Client: The target is a bacterial DUF2442 domain-containing protein.

Target sequence: MYWDVVEARVVDHLEFMVTFADGLTGRVRMLPSHLRGVFEKLQEPAVFSQLSVVDGFVSWPGELDLAPDAMYDEIKQNGVWVLS

Starting antibody Fv: VH: EVQLVQSGAEVKKPGESLKISCKGSGYTFTDHQIGWVRQMPGKGLEWMGMIIPVVDDPYYSEKFKVQVTISADKSISTAYLQWSSLKASDTAMYYCARRYEGGLSGFAYWGQGTLVTVSS VL: DIVMTQTPLSLSVTPGQPASISCRSSQSLLVSNGNNDLHWYLQKPGQSPQLLIYEASNRLSGVPDRFSGSGSGTDFTLKISRVEAEDVGVYYCMQYLQITLTFGQGTKVEIK

Co-folded model of the target and the binder:
């Protein structure tokens, strides 16, 4: 799909850049208020830095995934997505 | 207190190598981006690139991508900017900077600058 | 890259008079949480740049209240209600919306 993630790179703590299959790029910032429950561990930089791309998804160990379609729509519109 | 302390001024000749440093203190060094900014004499500010020490994967502006190397040594909380072969056009003030707390903020913490003079 | 255009590039101001600096971006700096990724710096002669205003309108702690920032999207303004001698220097706007950070060209503010 055109919204599949093909690359992700950490650019600051709780921030990463993504590139989609159609060449769109943008930044995602995760606010601590978003990191609840099983996602709480992402507040640790060593855990957050294990960011990877799996089957078109942004993923962290423990099957912590972000849906690429919502990410794509926000980045296409605004260049950045802030998750709060 | 967040502080960024840079290495001292350098006077070099074209073709020489150089590595300048930026030591961070008052925060967890590995957790935060360090950016590098060039200011040529009498000119404005130019972003060169950045590194997050925990990832150890620098990112460069296209202008500087092949001209410099950005690195960090986590064990001594120090970031580096490095040239393999200096040119006279590299004469400039070089700053390191860290972003303000809370995400989408600008660079609030600046080093004092390192003046690099390259003259034949 | 996002192009940042400042006007004017130079100001000469009588002490006590207001000053206004414009910054225009080539694309919107508005992010999904309602903030703008636009920041203002002052570089006094011989010093490192110092952050004045972050996210378009928020004064950094310790910055005098005569400095104010406004605007959204592509058009932003820094105002100094009464210019003092210590306000001399070059003012820069800056954006970090995407991974590539860019500065405006700078606006030199001089007294008289």
């Amino acid at each position: 799909m055109y919204w599949d993630v093909v690359e992700a790179r950490v650019v600051d703590h709780l921030e990463f850049m993504v590139t989609f299959a159609d060449g769109l790029t943008g930044r995602v910032r995760m606010l601590p208020s978003h990191l609840r429950g099983v996602f709480e561990k992402l507040q640790e930089p060593a855990v957050f830095s294990q960011l990877s791309v799996v089957d078109g998804f942004v993923s962290w160990p423990g099957e912590l995934d972000l849906a690429p379609d919502a990410m794509y729509d926000e980045i296409k519109q605004n260049g950045v997505w802030v998750l709060s | 207190e967040v502080q960024l302390v840079q290495s001292g001024a350098e006077v070099k000749k074209p073709g020489e190598s150089l590595k300048i440093s930026c030591k961070g203190s008052g925060y967890t060094f590995t957790d935060h981006q360090i950016g590098w900014v060039r200011q040529m004499p009498g000119k404005g500010l130019e972003w060169m690139g950045m590194i997050i020490p925990v990832v150890d994967d620098p990112y460069y502006s296209e202008k500087f991508k092949v001209q410099v190397t950005i690195s960090a040594d986590k064990s001594i909380s120090t970031a580096y900017l490095q040239w393999s072969s200096l040119k006279a056009s590299d004469t400039a003030m070089y700053y390191c900077a860290r972003r303000y707390e809370g995400g989408l903020s600008g660079f609030a913490y600046w080093g004092q600058g390192t003046l690099v003079t390259v003259s034949s | 890259d996002i192009v940042m255009t400042q006007t004017p590039l130079s100001l000469s101001v009588t002490p006590g008079q207001p000053a206004s600096i414009s910054c225009r971006s080539s694309q919107s700096l508005l992010v999904s949480n309602g903030n703008n990724d636009l920041h203002w710096y002052l570089q006094k002669p011989g010093q490192s740049p110092q952050l004045l205003i972050y996210e378009a309108s928020n004064r950094l702690s310790g910055v005098p209240d005569r400095f104010s920032g406004s605007g959204s999207g592509t058009d932003f303004t820094l105002k100094i209600s009464r210019v003092e001698a210590e306000d001399v220097g070059v003012y820069y706007c800056m954006q970090y919306l995407q991974i590539t950070l860019t500065f405006g060209q700078g606006t030199k503010v001089e007294i008289k």

Consultant: Every structure and outcome here is a computed prediction, with nothing measured in a lab.

Client: I number each chain sequentially, marking antibody residues HC (heavy) or LC (light) and leaving target residues without a chain label. The first candidate is HC G102L, in CDR-H3, where the glycine only grazes target R29. How does it fare?

Consultant: It scores below the starting design, which remains the current lead. No reliable bound structure emerges, so the contacts offer no explanation.

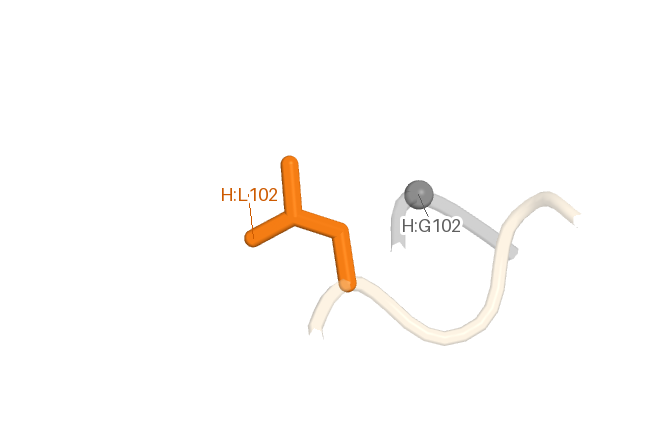
HC G102L is shown with the old side chain gray and the new one orange; target residues are blue in close-ups, but none is near enough here. Only one of the repeated predictions is pictured each time, with dashes for its possible hydrogen bonds; the discussion ignores those that don't recur across predictions.

Client: What about HC L104E, in the same loop? The leucine rests against target R29.

Consultant: It scores about level with the current lead and is not kept. The glutamate hardly reaches R29, despite their opposite charges. HC G103 loses its backbone hydrogen bond to R29 while HC D57 gains one to target R9, so the changes may offset each other.

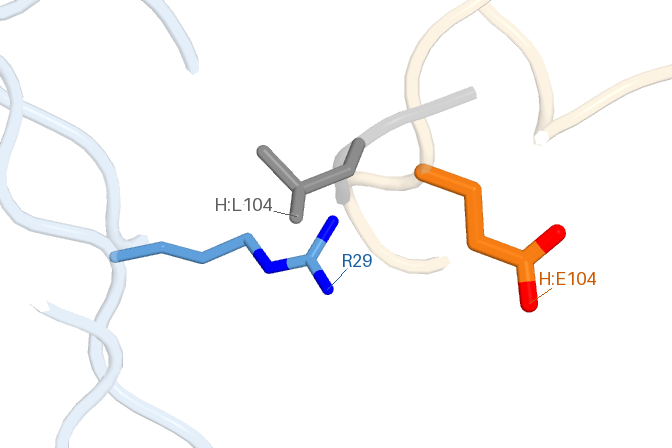
HC L104E is shown beside target R29, with the old binder laid onto the new pose.

Client: Next come HC Y59D and LC Y96D together. HC Y59, in CDR-H2, lies against target R9. LC Y96, in CDR-L3, lies against target R27 and hydrogen-bonds to it through the loop's backbone.

Consultant: The pair is predicted to weaken binding, so both tyrosines stay. The antibody cannot be placed with confidence. Aspartate may be too short to replace a ring lying along an arginine, but neither mutation can be singled out.

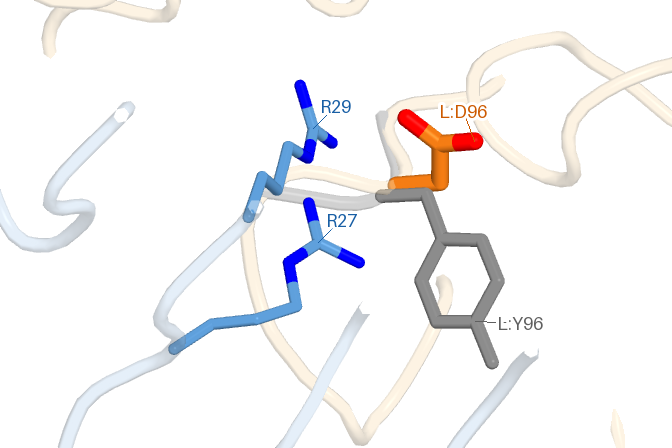
LC Y96D is shown with target R27 and R29.

Client: And LC L97Y? This CDR-L3 leucine touches target V80, and its backbone hydrogen-bonds to target R27.

Consultant: That candidate scores above the current lead and replaces it. The tyrosine settles against target N78 and G79 and hydrogen-bonds to their backbone, though the bond to R27 drops out. Its longer reach and hydroxyl probably suit this exposed backbone, to which a leucine side chain cannot hydrogen-bond.

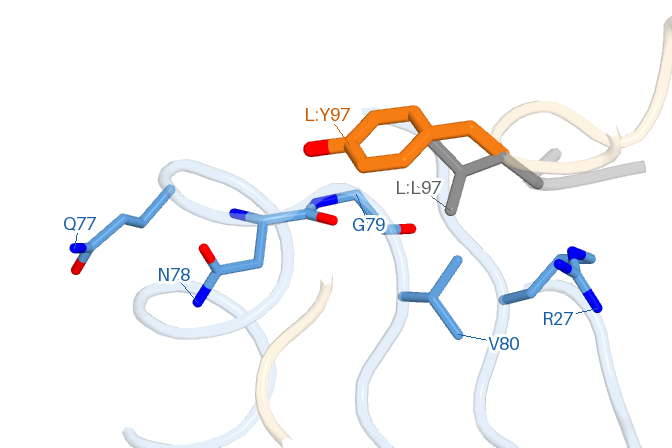
LC L97Y is shown among target R27, Q77, N78, G79 and V80.

Client: Suppose we add HC S105F and LC I99F. The CDR-H3 serine just brushes target R29, while the CDR-L3 isoleucine sits on target V11 and M17.

Consultant: Predicted binding weakens sharply, and both mutations are dropped. There is no dependable pose to inspect. The nonpolar patch at V11 and M17 may lack room for a rigid ring, but crowding at HC 105 could equally be responsible.

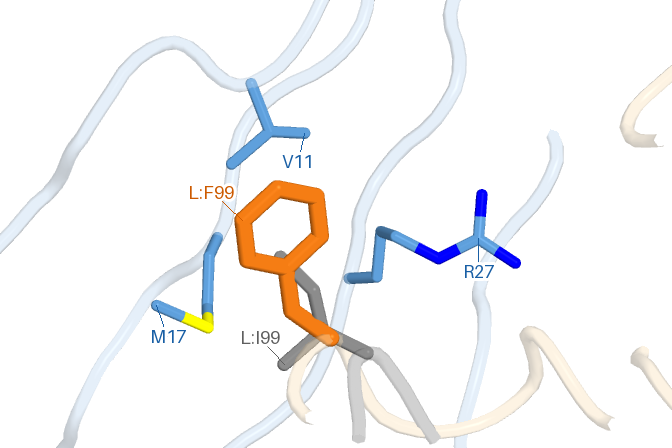
LC I99F is shown with target V11, M17 and R27.

Client: What does LC Y96D do alone? In the current lead, that tyrosine's backbone hydrogen-bonds to target R27.

Consultant: It scores far below the current lead, so the tyrosine stays. No trustworthy pose results. Aspartate has the same backbone groups, which suggests that the ring matters, perhaps by holding the loop where it can meet R27.

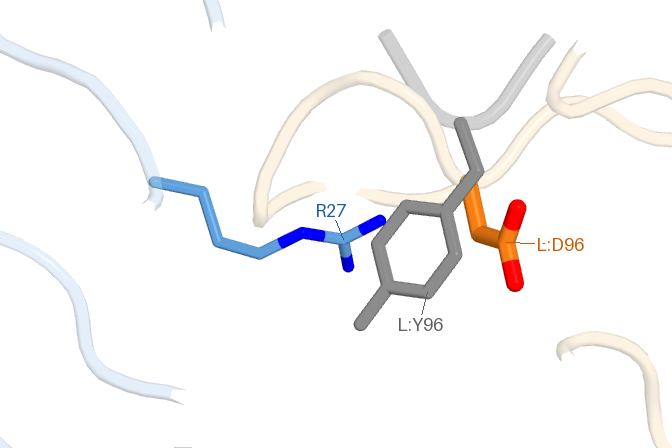
LC Y96D is shown next to target R27.

Client: In CDR-H1, how about HC Q33A? The glutamine side chain hydrogen-bonds to the backbone of target V11. The residue also presses on target D12 and bonds to it through its own backbone.

Consultant: This mutation is predicted to strengthen binding and joins LC L97Y in the current lead. Alanine gives up the V11 bond but keeps both interactions with D12. Elsewhere, target R27 gains a hydrogen bond with the LC Y97 backbone and a contact with LC I99. A smaller side chain may let the whole antibody seat more comfortably.

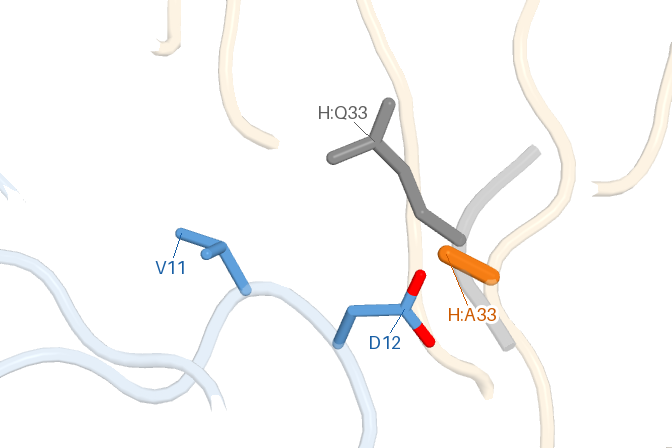
HC Q33A is shown with target V11 and D12.

Client: Then take HC A33L, replacing the alanine that touches target D12 and makes that backbone bond.

Consultant: It scores far below the current lead, and alanine is retained. The bound arrangement becomes uncertain. Since alanine outdoes glutamine too, I infer that space is tight: a flexible, polar side chain can be accommodated, while a branched, nonpolar one fits poorly.

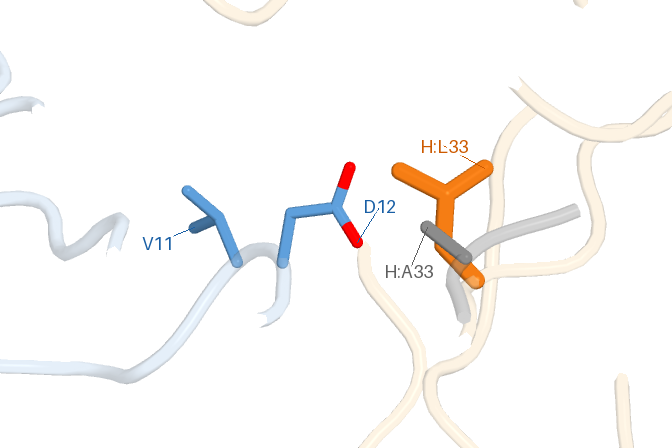
HC A33L is shown with target V11 and D12.

Client: Back in CDR-H3, what of HC R99H with HC L104D? The arginine forms salt bridges with target D12 and E15, though it sits near the like charge of target R29. The leucine contacts target R29 and L31.

Consultant: Together they score below the current lead and are set aside. The histidine scarcely touches D12, and both salt bridges vanish. The aspartate still meets R29 but no longer L31. The lost bridges are a plausible cause, although the pair does not isolate them.

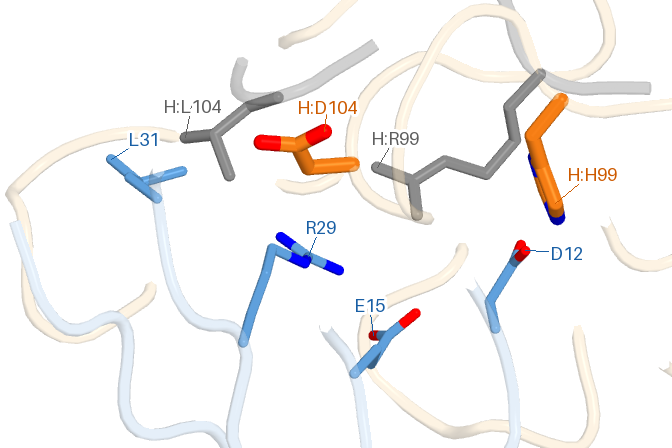
HC R99H and HC L104D are shown with target D12, E15, R29 and L31.

Client: And HC R99E alone? It reverses the charge that bridges target D12 and E15 and lies near target R29.

Consultant: The reversal is predicted to weaken binding greatly, so arginine stays. No convincing pose is found. Glutamate would probably be repelled by D12 and E15, outweighing any attraction to R29. Both candidates that replace this arginine fit a need for positive charge here.

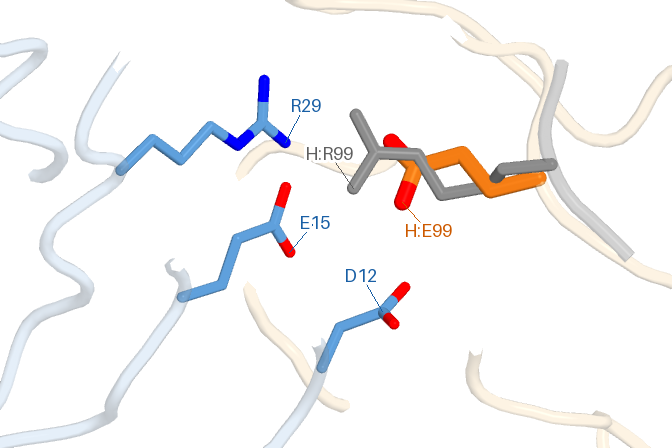
HC R99E is shown with target D12, E15 and R29.

Client: HC D57K is also a reversal. That CDR-H2 aspartate makes a salt bridge with target R9.

Consultant: Predicted binding is essentially unchanged, and the current lead keeps its aspartate. The lysine lies along R9 despite their like charges, and its backbone hydrogen-bonds to it. HC Y59 loses touch with target M17. The new contacts may compensate, or the salt bridge may simply be worth little.

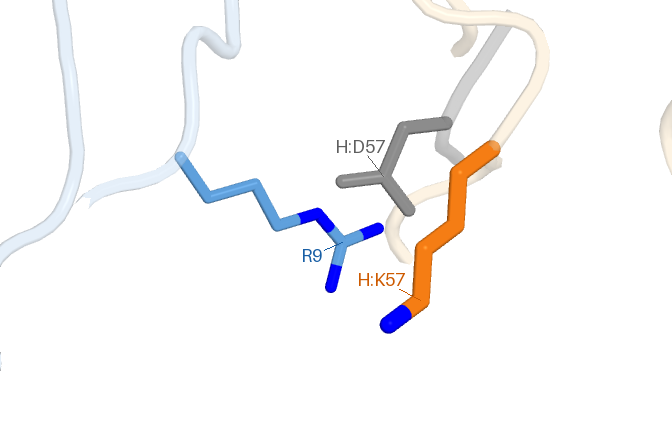
HC D57K is shown beside target R9.

Client: Now consider HC G102L with LC N33D. The glycine has no consistent target contact in the current lead, and the CDR-L1 asparagine only skims target L31 and S84.

Consultant: This candidate scores above the current lead, and both mutations carry forward. The leucine nestles against target H13 and P32, and the aspartate against target V82. The heavy chain also shifts: HC T30 replaces HC D31 on target P45, HC V55 replaces HC V54 on target S49, HC R99 adds packing on target D12, and HC M50 leaves target V11.

Turning two loose positions into steady contacts probably helps. However, HC G102L alone scores below the starting design, so its effect may depend on LC N33D or the mutations kept since. Neither member of the pair can take sole credit.

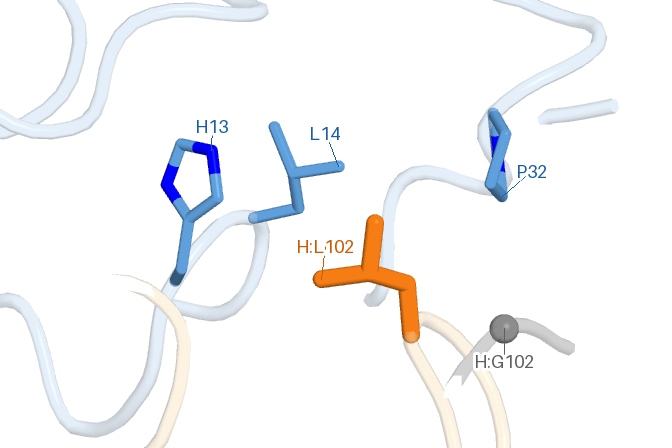
HC G102L is shown with target H13, L14 and P32.

Client: What if LC D33N is combined with LC Y96Q? The aspartate touches target V82, and the tyrosine has both its packing and its backbone bond with target R27.

Consultant: A large weakening of binding is predicted, and neither mutation is kept. Asparagine still touches V82, whereas glutamine makes only glancing contact with target R27 and R29. HC M50 regains target V11, and HC Y59 loses target M17. Removing the tyrosine is the likelier cause, in line with LC Y96D alone, but LC D33N may contribute.

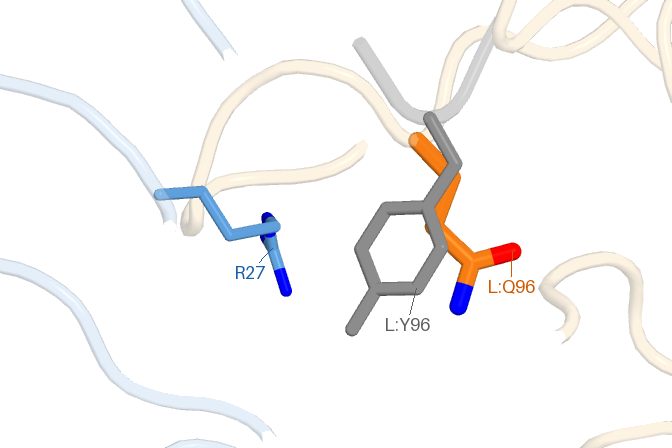
LC Y96Q is shown next to target R27.

Client: How about HC D31Y with LC V31Y? The CDR-H1 aspartate lightly brushes target D12, H13 and P45. The CDR-L1 valine rests on target V80 and V82.

Consultant: They score far below the current lead and are discarded. HC Y31 lies against H13 and P45. LC Y31 hydrogen-bonds to target R27 and touches G79 and V80, but leaves V82. Among other shifts, HC A33 and HC I52 lose packing on D12, HC T30 leaves P45, and HC R99 comes near the like charge of R27. The added bulk may unsettle the central contacts, though either ring could be responsible.

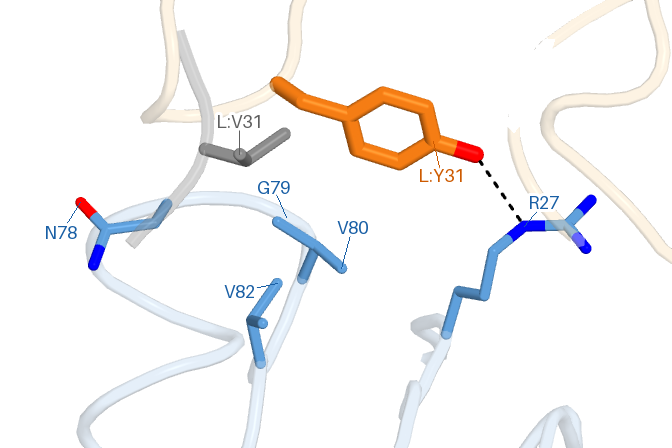
LC V31Y is shown among target R27, N78, G79, V80 and V82.

Client: And HC V54Y, in CDR-H2, where the valine touches target P45?

Consultant: It is predicted to weaken binding, so valine stays. The tyrosine covers target P45 and A46, and HC M50 regains target V11, but HC I52 loses target D12 and HC V55 loses target S49. The larger ring probably makes its contacts at its neighbours' expense.

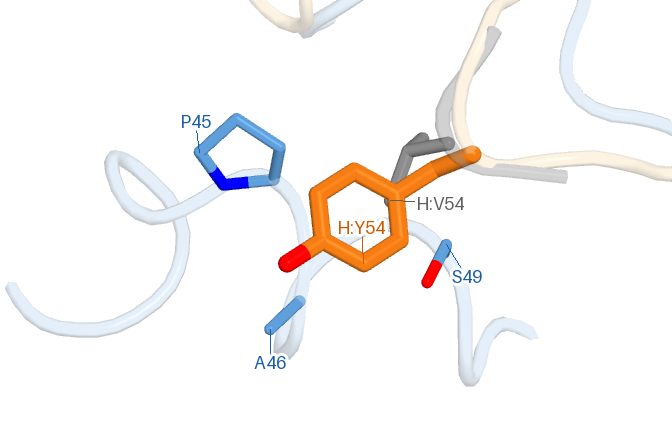
HC V54Y is shown with target P45, A46 and S49.

Client: Which design comes out best overall?

Consultant: The one carrying HC Q33A, HC G102L, LC N33D and LC L97Y. It scores far above the starting design, and its interface is predicted with moderate confidence.

Final sequence: VH: EVQLVQSGAEVKKPGESLKISCKGSGYTFTDHAIGWVRQMPGKGLEWMGMIIPVVDDPYYSEKFKVQVTISADKSISTAYLQWSSLKASDTAMYYCARRYELGLSGFAYWGQGTLVTVSS VL: DIVMTQTPLSLSVTPGQPASISCRSSQSLLVSDGNNDLHWYLQKPGQSPQLLIYEASNRLSGVPDRFSGSGSGTDFTLKISRVEAEDVGVYYCMQYYQITLTFGQGTKVEIK

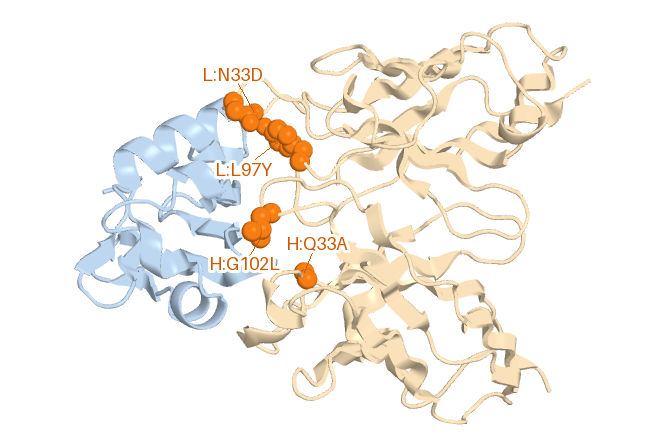
The whole final complex is shown with the target pale blue, the binder pale orange and the side chains that differ from the start as orange spheres.

Client: So what does this target want from a binder?

Consultant: The predictions favor arginine at HC 99, facing target D12 and E15, and a small residue at HC 33 beside D12. They favor tyrosine at LC 96, against target R27, and at LC 97, reaching the backbone of target N78 and G79. Leucine at HC 102, on target H13 and P32, is favored in company with aspartate at LC 33, on target V82.

The best model also keeps compact nonpolar residues: HC V54 on target P45, LC V31 on target V80 and V82, and LC I99 on target V11 and M17, although the evidence for the latter two comes from paired mutations. LC D37 forms salt bridges with target R27 and R29, and LC S32 bonds to the backbone of V80 and V82, but no candidate tests either.

The predictions argue against leucine at HC 33, negative charge at HC 99, losing the ring at LC 96, and swapping those compact residues for large aromatics. Nor do they reward adding an acid merely because a target arginine is nearby.